The target is the bacterial glycogen accumulation regulator GarA.

Target sequence: MAKLKFNTDYMGPEYLLQKRDTFIGRAPDNDITIPDYRIFSTLPLSTQNAKYRTLRHVSRRHAVIQQIGEEYFIIDIGNDGQGSTRGTFVNDERISPGVKHPLKNGDRIRFGDVECLFVEE

Starting minibinder sequence: MEENIRKIEELKQFLPENPEFHRFVELAKAGKLEEAAEVLKRVINEVEAELERKGEGASAELLEQGFALDLAAYYFHEVVQEQKRALQ

Backbone model:
Amino acid sequence: MAKLKFNTDYMGPEYLLQKRDTFIGRAPDNDITIPDYRIFSTLPLSTQNAKYRTLRHVSRRHAVIQQIGEEYFIIDIGNDGQGSTRGTFVNDERISPGVKHPLKNGDRIRFGDVECLFVEE
Amino acid sequence: MEENIRKIEELKQFLPENPEFHRFVELAKAGKLEEAAEVLKRVINEVEAELERKGEGASAELLEQGFALDLAAYYFHEVVQEQKRALQ
């Protein structure tokens, strides 16, 4: 079982990757929103404002994680398929927009300035 | 529904000089959700474009407009989802 783990006050600690395609971004109709609005909306307004300088760098449609068999891939898609504005990074290396990038246990994924850990089992 | 609409209305404080955002709020309050969605999309696109043009030079006020629009989209999405469930 694969999941994304965050260590921020605007995300939950874990998100299970249960779909073939898991869409990630700021828009509310993503499968994983950054921020998690159910949590983010409960923070003091001053905290919300302070976090936005980081959060604005996550595109509304930032990336998708695809499950193919037992393997996972991440694709930087961006709002128009041209890639996210600030990039998607795996272990500090920017991935090419539109290209499937394989994920392995322990990979660090960063959506703009927001980082999580990809964990399997 | 009224709670999510109330949250949307509170966000006007962050866009006091934006008549299109205020029009979005009135459309949402009137239950004209398809029209409200189109107006909100335009406002978001305009502010996002301005944020892109300013880059790191974006003022605190512009950043707050972006933040308020993200929350408005969230609460409006919840309004739309609530209406869909009520029609079933």
């Amino acid at each position: 079982m694969a999941k994304l783990k965050f260590n921020t006050d605007y995300m939950g600690p874990e998100y299970l990757l249960q779909k073939r395609d898991t869409f990630i971004g700021r828009a509310p109709d993503n499968d994983i929103t950054i921020p998690d609005y159910r949590i983010f909306s409960t923070l003091p307004l001053s905290t919300q404002n302070a976090k936005y300088r980081t959060l604005r760098h996550v595109s509304r449609r930032h990336a998708v994680i695809q499950q193919i068999g037992e393997e996972y891939f991440i694709i930087d898609i961006g709002n128009d398929g041209q890639g996210s504005t600030r990039g998607t990074f795996v272990n500090d290396e920017r991935i090419s927009p539109g290209v499937k990038h394989p994920l392995k246990n322990g990979d660090r994924i960063r959506f703009g300035d927001v980082e999580c850990l990809f964990v399997e089992e | 529904m009224e709670e999510n609409i109330r949250k949307i209305e509170e966000l006007k404080q962050f866009l006091p000089e934006n008549p299109e955002f205020h029009r979005f709020v009135e459309l949402a309050k009137a239950g004209k959700l398809e029209e409200a969605a189109e107006v909100l999309k335009r406002v978001i696109n305009e502010v996002e474009a301005e944020l892109e043009r300013k880059g790191e030079g974006a003022s605190a006020e512009l950043l707050e407009q972006g933040f308020a629009l993200d929350l408005a989209a969230y609460y409006f999405h919840e309004v739309v989802q609530e209406q869909k469930r009520a029609l079933q």

All structures and binding effects described here are computed predictions, and none has been measured.

The first variant makes the swap A73->D in binder helix 4, and is predicted to bind better than the starting design. The alanine rests against target P28. Aspartate keeps that contact and adds a salt bridge to target R60, so pairing an acid with this arginine probably accounts for the gain. This variant becomes the current lead.

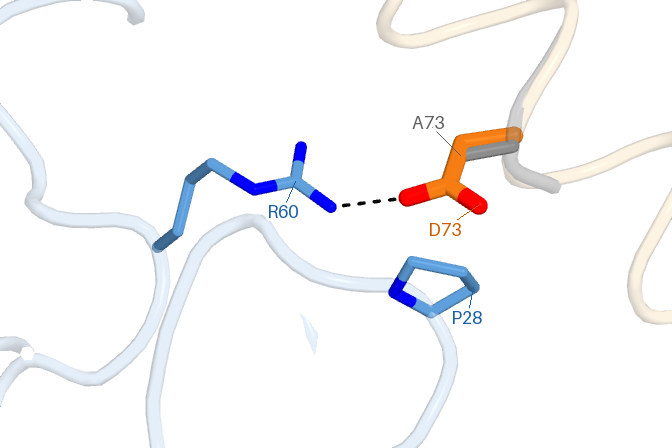
A73->D beside target P28 and R60, with the old side chain in gray, the new one in orange and target residues in blue. Each close-up shows one of several predicted models, with close polar atoms joined by dashes; the description keeps to bonds found in a majority of the models.

With L71->D, also in helix 4, the modelled binder holds the target far more loosely than the current lead. The leucine lies against the aromatic rings of target Y37 and F40. The variant cannot be placed reliably on the target, so its contacts are unknown, but burying a charge against this hydrophobic patch is a likely cost. L71 stays.

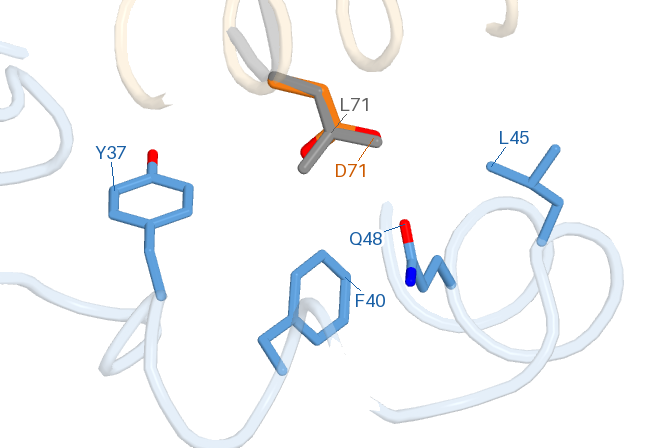
L71->D laid onto the earlier design's pose, with target Y37, F40, L45 and Q48.

For the binder carrying I44->F in helix 3, predicted association is disfavored relative to the current lead. Either side chain touches target R60, and binder Y74 gains a contact with target P28, so the contacts do not explain the loss. The larger, rigid ring may fit this spot less well. I44 is kept.

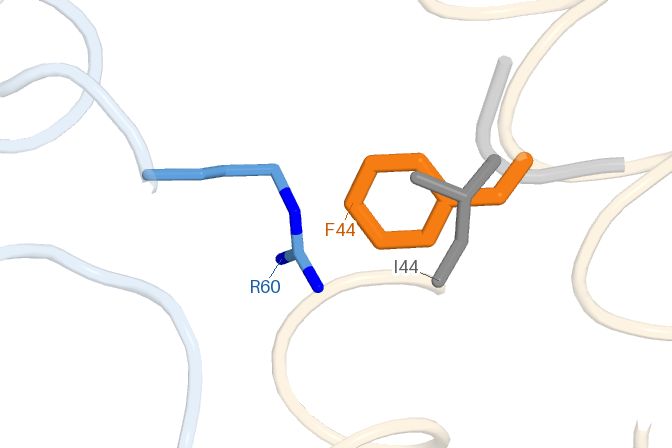
I44->F next to target R60.

Modelling D73->N suggests poorer binding to the target. Asparagine still meets target P28, but the salt bridge to target R60 disappears, as does the contact between binder I44 and that arginine. Because the amide is nearly the size of the acid, the comparison points to negative charge as the useful property here. D73 remains.

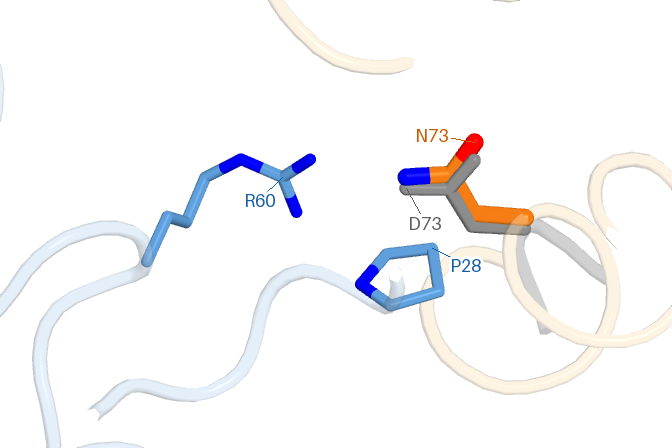
D73->N with target P28 and R60.

With F67->A in helix 4, the binder is predicted to bind more tightly. Phenylalanine spreads across target L45, Q48, N49 and Y52, whereas alanine reaches only Y52. Binder L71 now also meets target S41, while binder I44 loses touch with target R60. The ring may have crowded the target's helical surface, and removing it may let helix 4 settle better. This variant becomes the current lead, carrying D73 and A67.

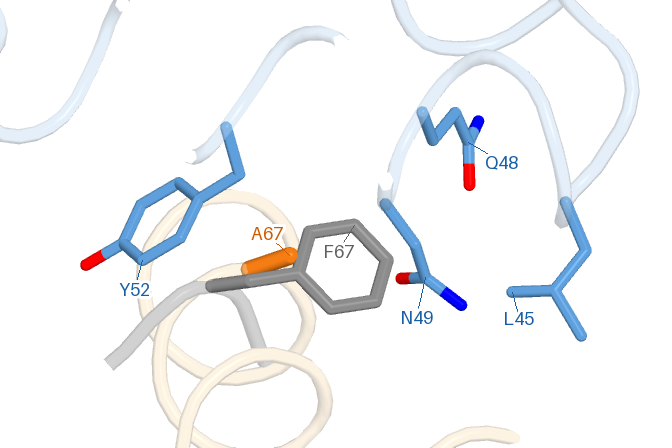
F67->A facing target L45, Q48, N49 and Y52.

For the variant carrying F14->N in helix 1 with D70->T and L71->M in helix 4, computed association is on par with the current lead. Binder N14 only grazes target L45, where phenylalanine sat against it. T70 stays against target R26 and Y37 but gives up the salt bridge to R26. The flexible, nonpolar M71 keeps target F40 and S41 and extends to Y37 and Q48. Binder E64 also loses its hydrogen bond to target N49. These effects may cancel or each be small, and none of the swaps is carried forward.

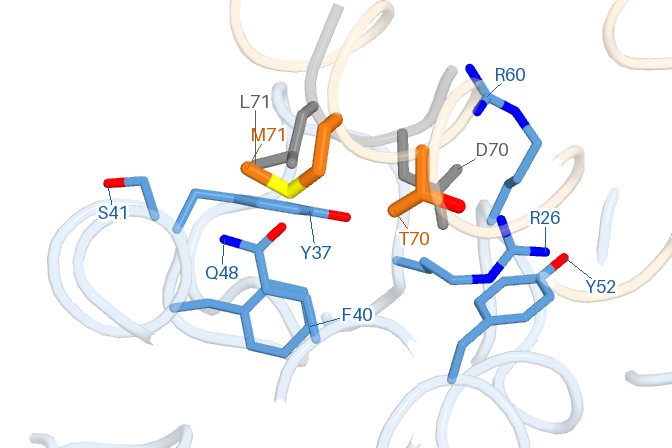
L71->M and D70->T among target R26, Y37, F40, S41, Q48, Y52 and R60.

Modelling E61->K, E64->Q and H77->F together, all in helix 4, suggests essentially unchanged binding. Position 61 has no lasting contact with the target in either form. Q64 still touches target N49 but lacks the glutamate's hydrogen bond, while binder D70 gains one to target Y52. F77 covers target P28 and D29 as histidine does, consistent with either flat ring suiting the proline. The current lead stands.

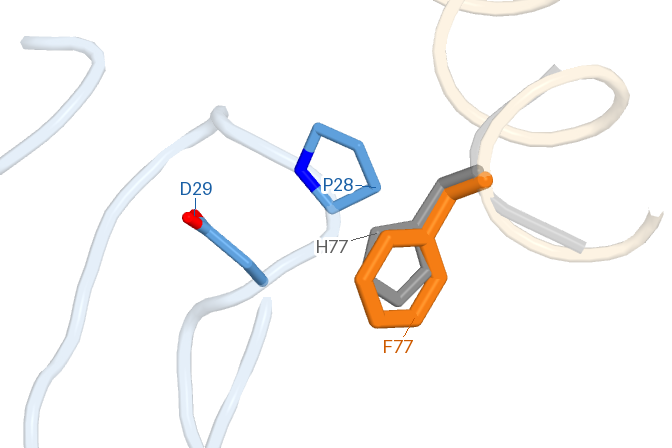
H77->F against target P28 and D29.

With E61->K alone, the binder is expected to bind much like the current lead. Neither glutamate nor lysine engages the target steadily, which probably explains why reversing the charge matters so little. The swap is not kept.

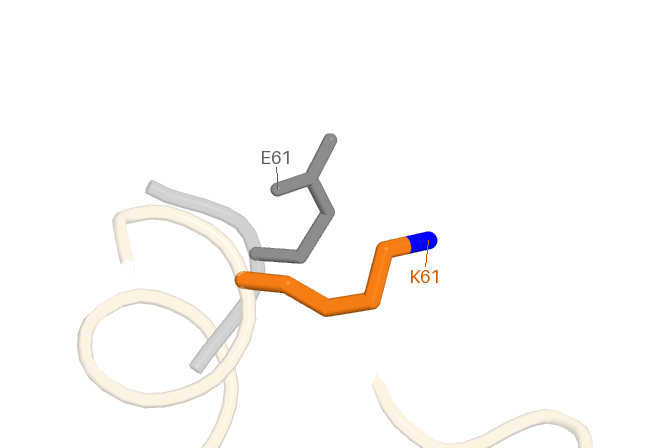
E61->K, with no target residue near enough to draw.

For the binder carrying L11->K, E26->S and V47->F, in helices 1, 2 and 3 respectively, predicted association is favored over the current lead. None of the original residues holds a steady target contact. K11 now brushes target Q48 and F47 brushes target Y52, while S26 stays out of the interface. Elsewhere, binder I44 returns to target R60, and the backbone of binder loop residue G55 hydrogen bonds to target R56. The benefit may come from a shift in how the binder sits, but no single swap can be credited. All three join D73 and A67 in the current lead.

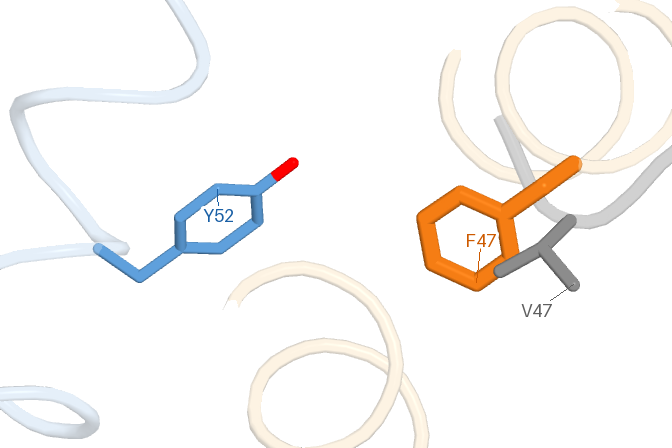
V47->F near target Y52.

Modelling E48->D in helix 3, E56->Y in the following loop and E64->L in helix 4 suggests poorer binding. The shorter D48 keeps the salt bridge to target R26 but no longer reaches target R60. Y56 forfeits the salt bridge to target R86 and finds no steady partner, and L64 touches target N49 without hydrogen bonding. Binder D70 gains a hydrogen bond and packing with target Y52, and binder Y74 meets target P28. The lost glutamate interactions plausibly outweigh these additions, though their shares cannot be separated. The variant is set aside.

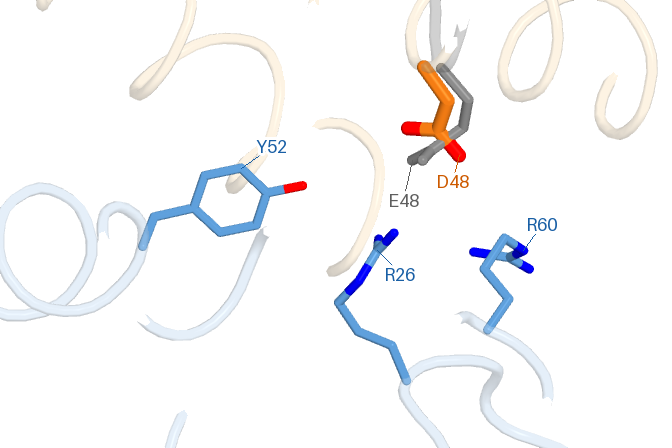
E48->D with target R26, Y52 and R60.

With E48->M, E64->Y and D70->N, the binder is predicted to bind far more loosely. M48 only skims target R26, where glutamate formed a salt bridge, and loses target R60. Y64 meets target N49 without the hydrogen bond. N70 hydrogen bonds to target R26 and Y37 but cannot keep the salt bridges to R26 and R60. Binder L51 and Y74 pick up target Y52 and P28, respectively. Removing the acids at 48 and 70 together probably leaves the arginines poorly compensated, although the swap at 64 may contribute. None is adopted.

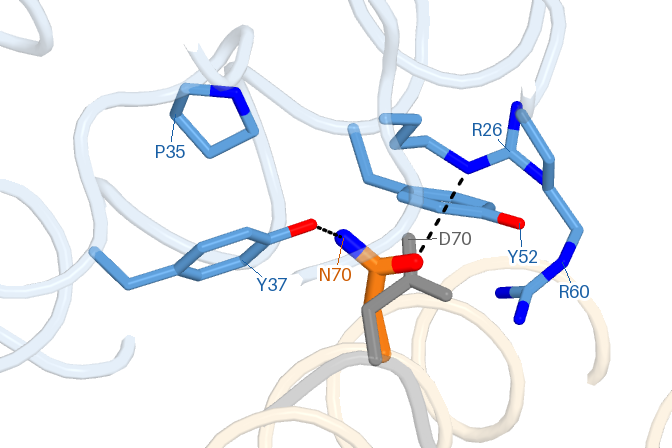
D70->N among target R26, P35, Y37, Y52 and R60.

For the binder carrying V79->I in helix 4, modelled association is level with the current lead. Neither side chain makes a persistent target contact, so an extra methylene would be expected to do little. Binder L51 gains a contact with target Y52, to no evident benefit. V79 stays.

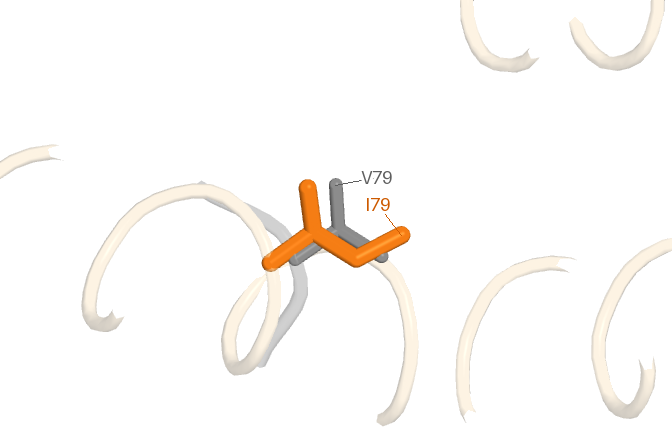
V79->I, with no target residue close enough to show.

Modelling L51->S in helix 3 suggests about the same binding. Leucine lies along target R56 and hydrogen bonds to it through the backbone. Serine keeps the backbone bond and replaces the packing with a side-chain hydrogen bond, apparently an even trade. Elsewhere, binder D70 meets target Y52 and binder E64 loses its hydrogen bond to target N49. The current lead keeps L51.

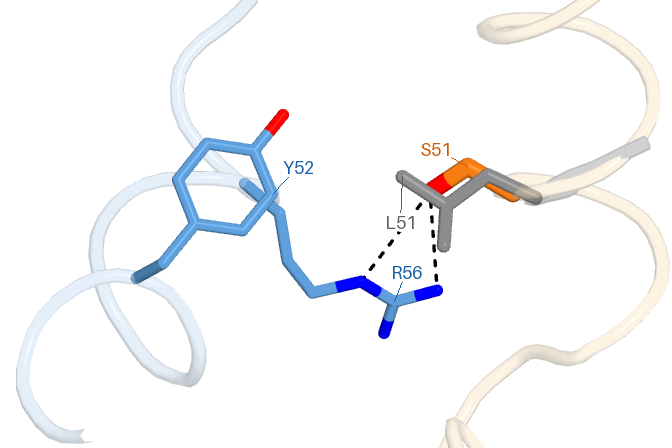
L51->S beside target Y52 and R56.

With F47->M in helix 3, the binder is predicted to bind about as well as the current lead. The ring's glancing touch on target Y52 disappears, while binder D70 gains packing and a hydrogen bond with that tyrosine. An aromatic ring therefore seems unnecessary at 47, although a large nonpolar side chain could still matter. F47 is retained.

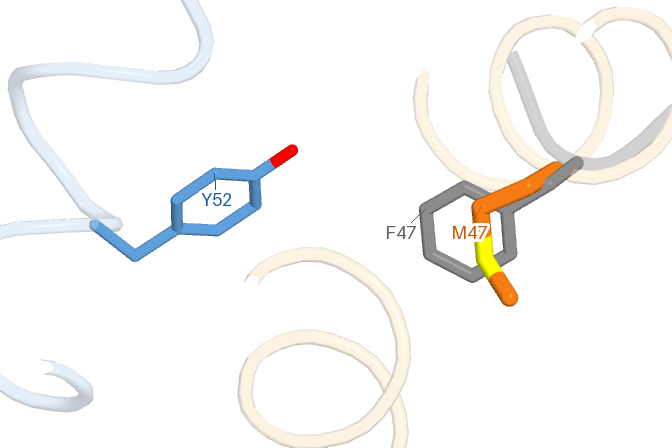
F47->M near target Y52.

For the binder carrying D70->I, computed association is on par with the current lead. Aspartate touches target R26 and Y37 and forms salt bridges to R26 and R60. Isoleucine instead nestles among target Y37, F40 and Y52. Binder L51 also gains target Y52, while binder E48 loses target R60. Position 70 borders both basic and aromatic patches, so hydrophobic packing can apparently stand in for charge pairing, at least with binder E48 present. D70 stays.

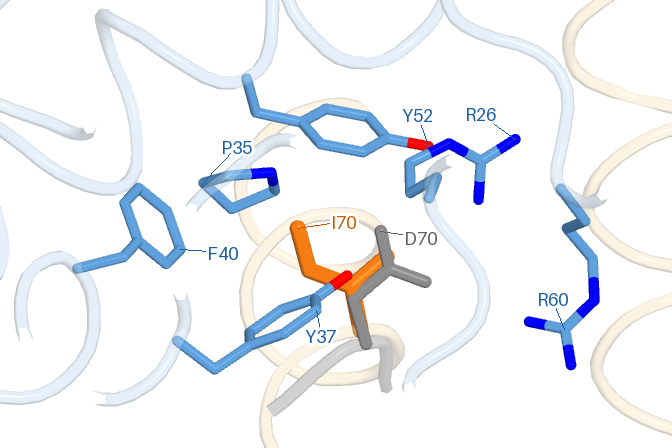
D70->I among target R26, P35, Y37, F40, Y52 and R60.

Modelling K11->L and F47->V, which restore starting residues, together with L63->F in helix 4 suggests poorer binding. The light touches of positions 11 and 47 on target Q48 and Y52 vanish. F63 meets target Y52, R53 and R56 just as leucine does, but binder L51 gains Y52 while losing its packing and backbone hydrogen bond with R56. Binder E48 also loses target R60. The bulkier ring may disturb the area around R56, or the reversions may undo an earlier gain, and this variant cannot tell the two apart. It is not kept.

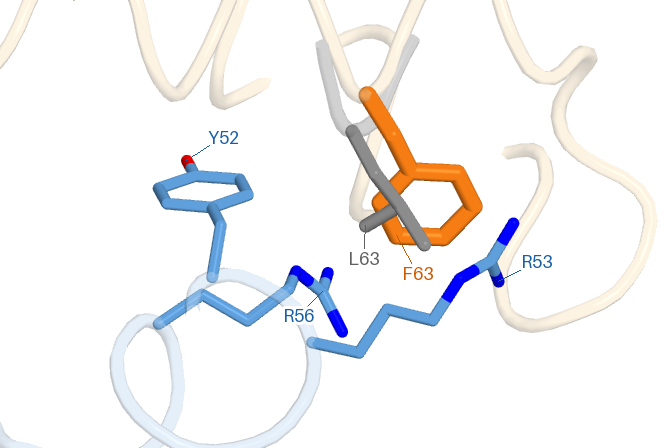
L63->F against target Y52, R53 and R56.

The best design overall carries L11->K, E26->S, V47->F, F67->A and A73->D. It is predicted to bind far better than the starting design, and its interface is modelled with confidence.

Final sequence: MEENIRKIEEKKQFLPENPEFHRFVSLAKAGKLEEAAEVLKRVINEFEAELERKGEGASAELLEQGAALDLADYYFHEVVQEQKRALQ

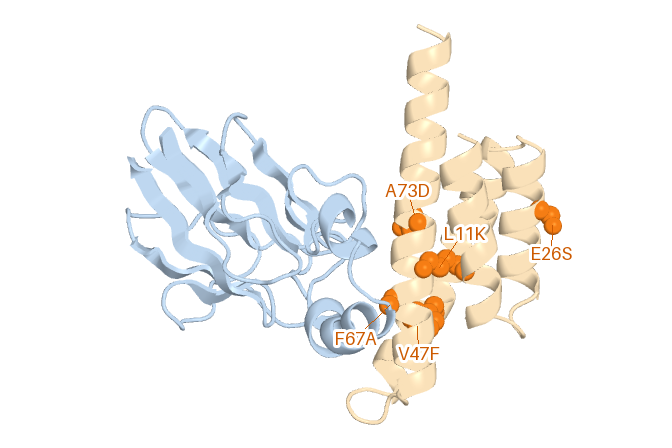
The whole final complex, with the target in pale blue, the binder in pale orange and side chains that differ from the start as orange spheres.

The predictions favor an interface built on binder helix 4, supported by helix 3 and the loop between them, with acids facing the target's arginines. The clearest case is binder D73 against target R60, where both alanine and asparagine do worse. Binder E48 pairs with target R26, D70 with target R26 and R60, and E56 with target R86, though the evidence for E48 and E56 comes only from combined swaps. Position 70 also accepts isoleucine.

Against the target's nonpolar surface, the predictions favor a hydrophobic side chain at binder 71 for target F40, a small one at 67 for target Y52, and isoleucine over phenylalanine at 44 beside target R60. The best design also sets binder Y74 on target Y37, a ring at 77 on target P28, and L63 with the backbone of 51 and 55 around target R56. Binder positions 61 and 79 appear tolerant. The predictions argue against an acid at 71, a bulky ring at 44 or 67, a neutral residue at 73, and removing several interface acids at once.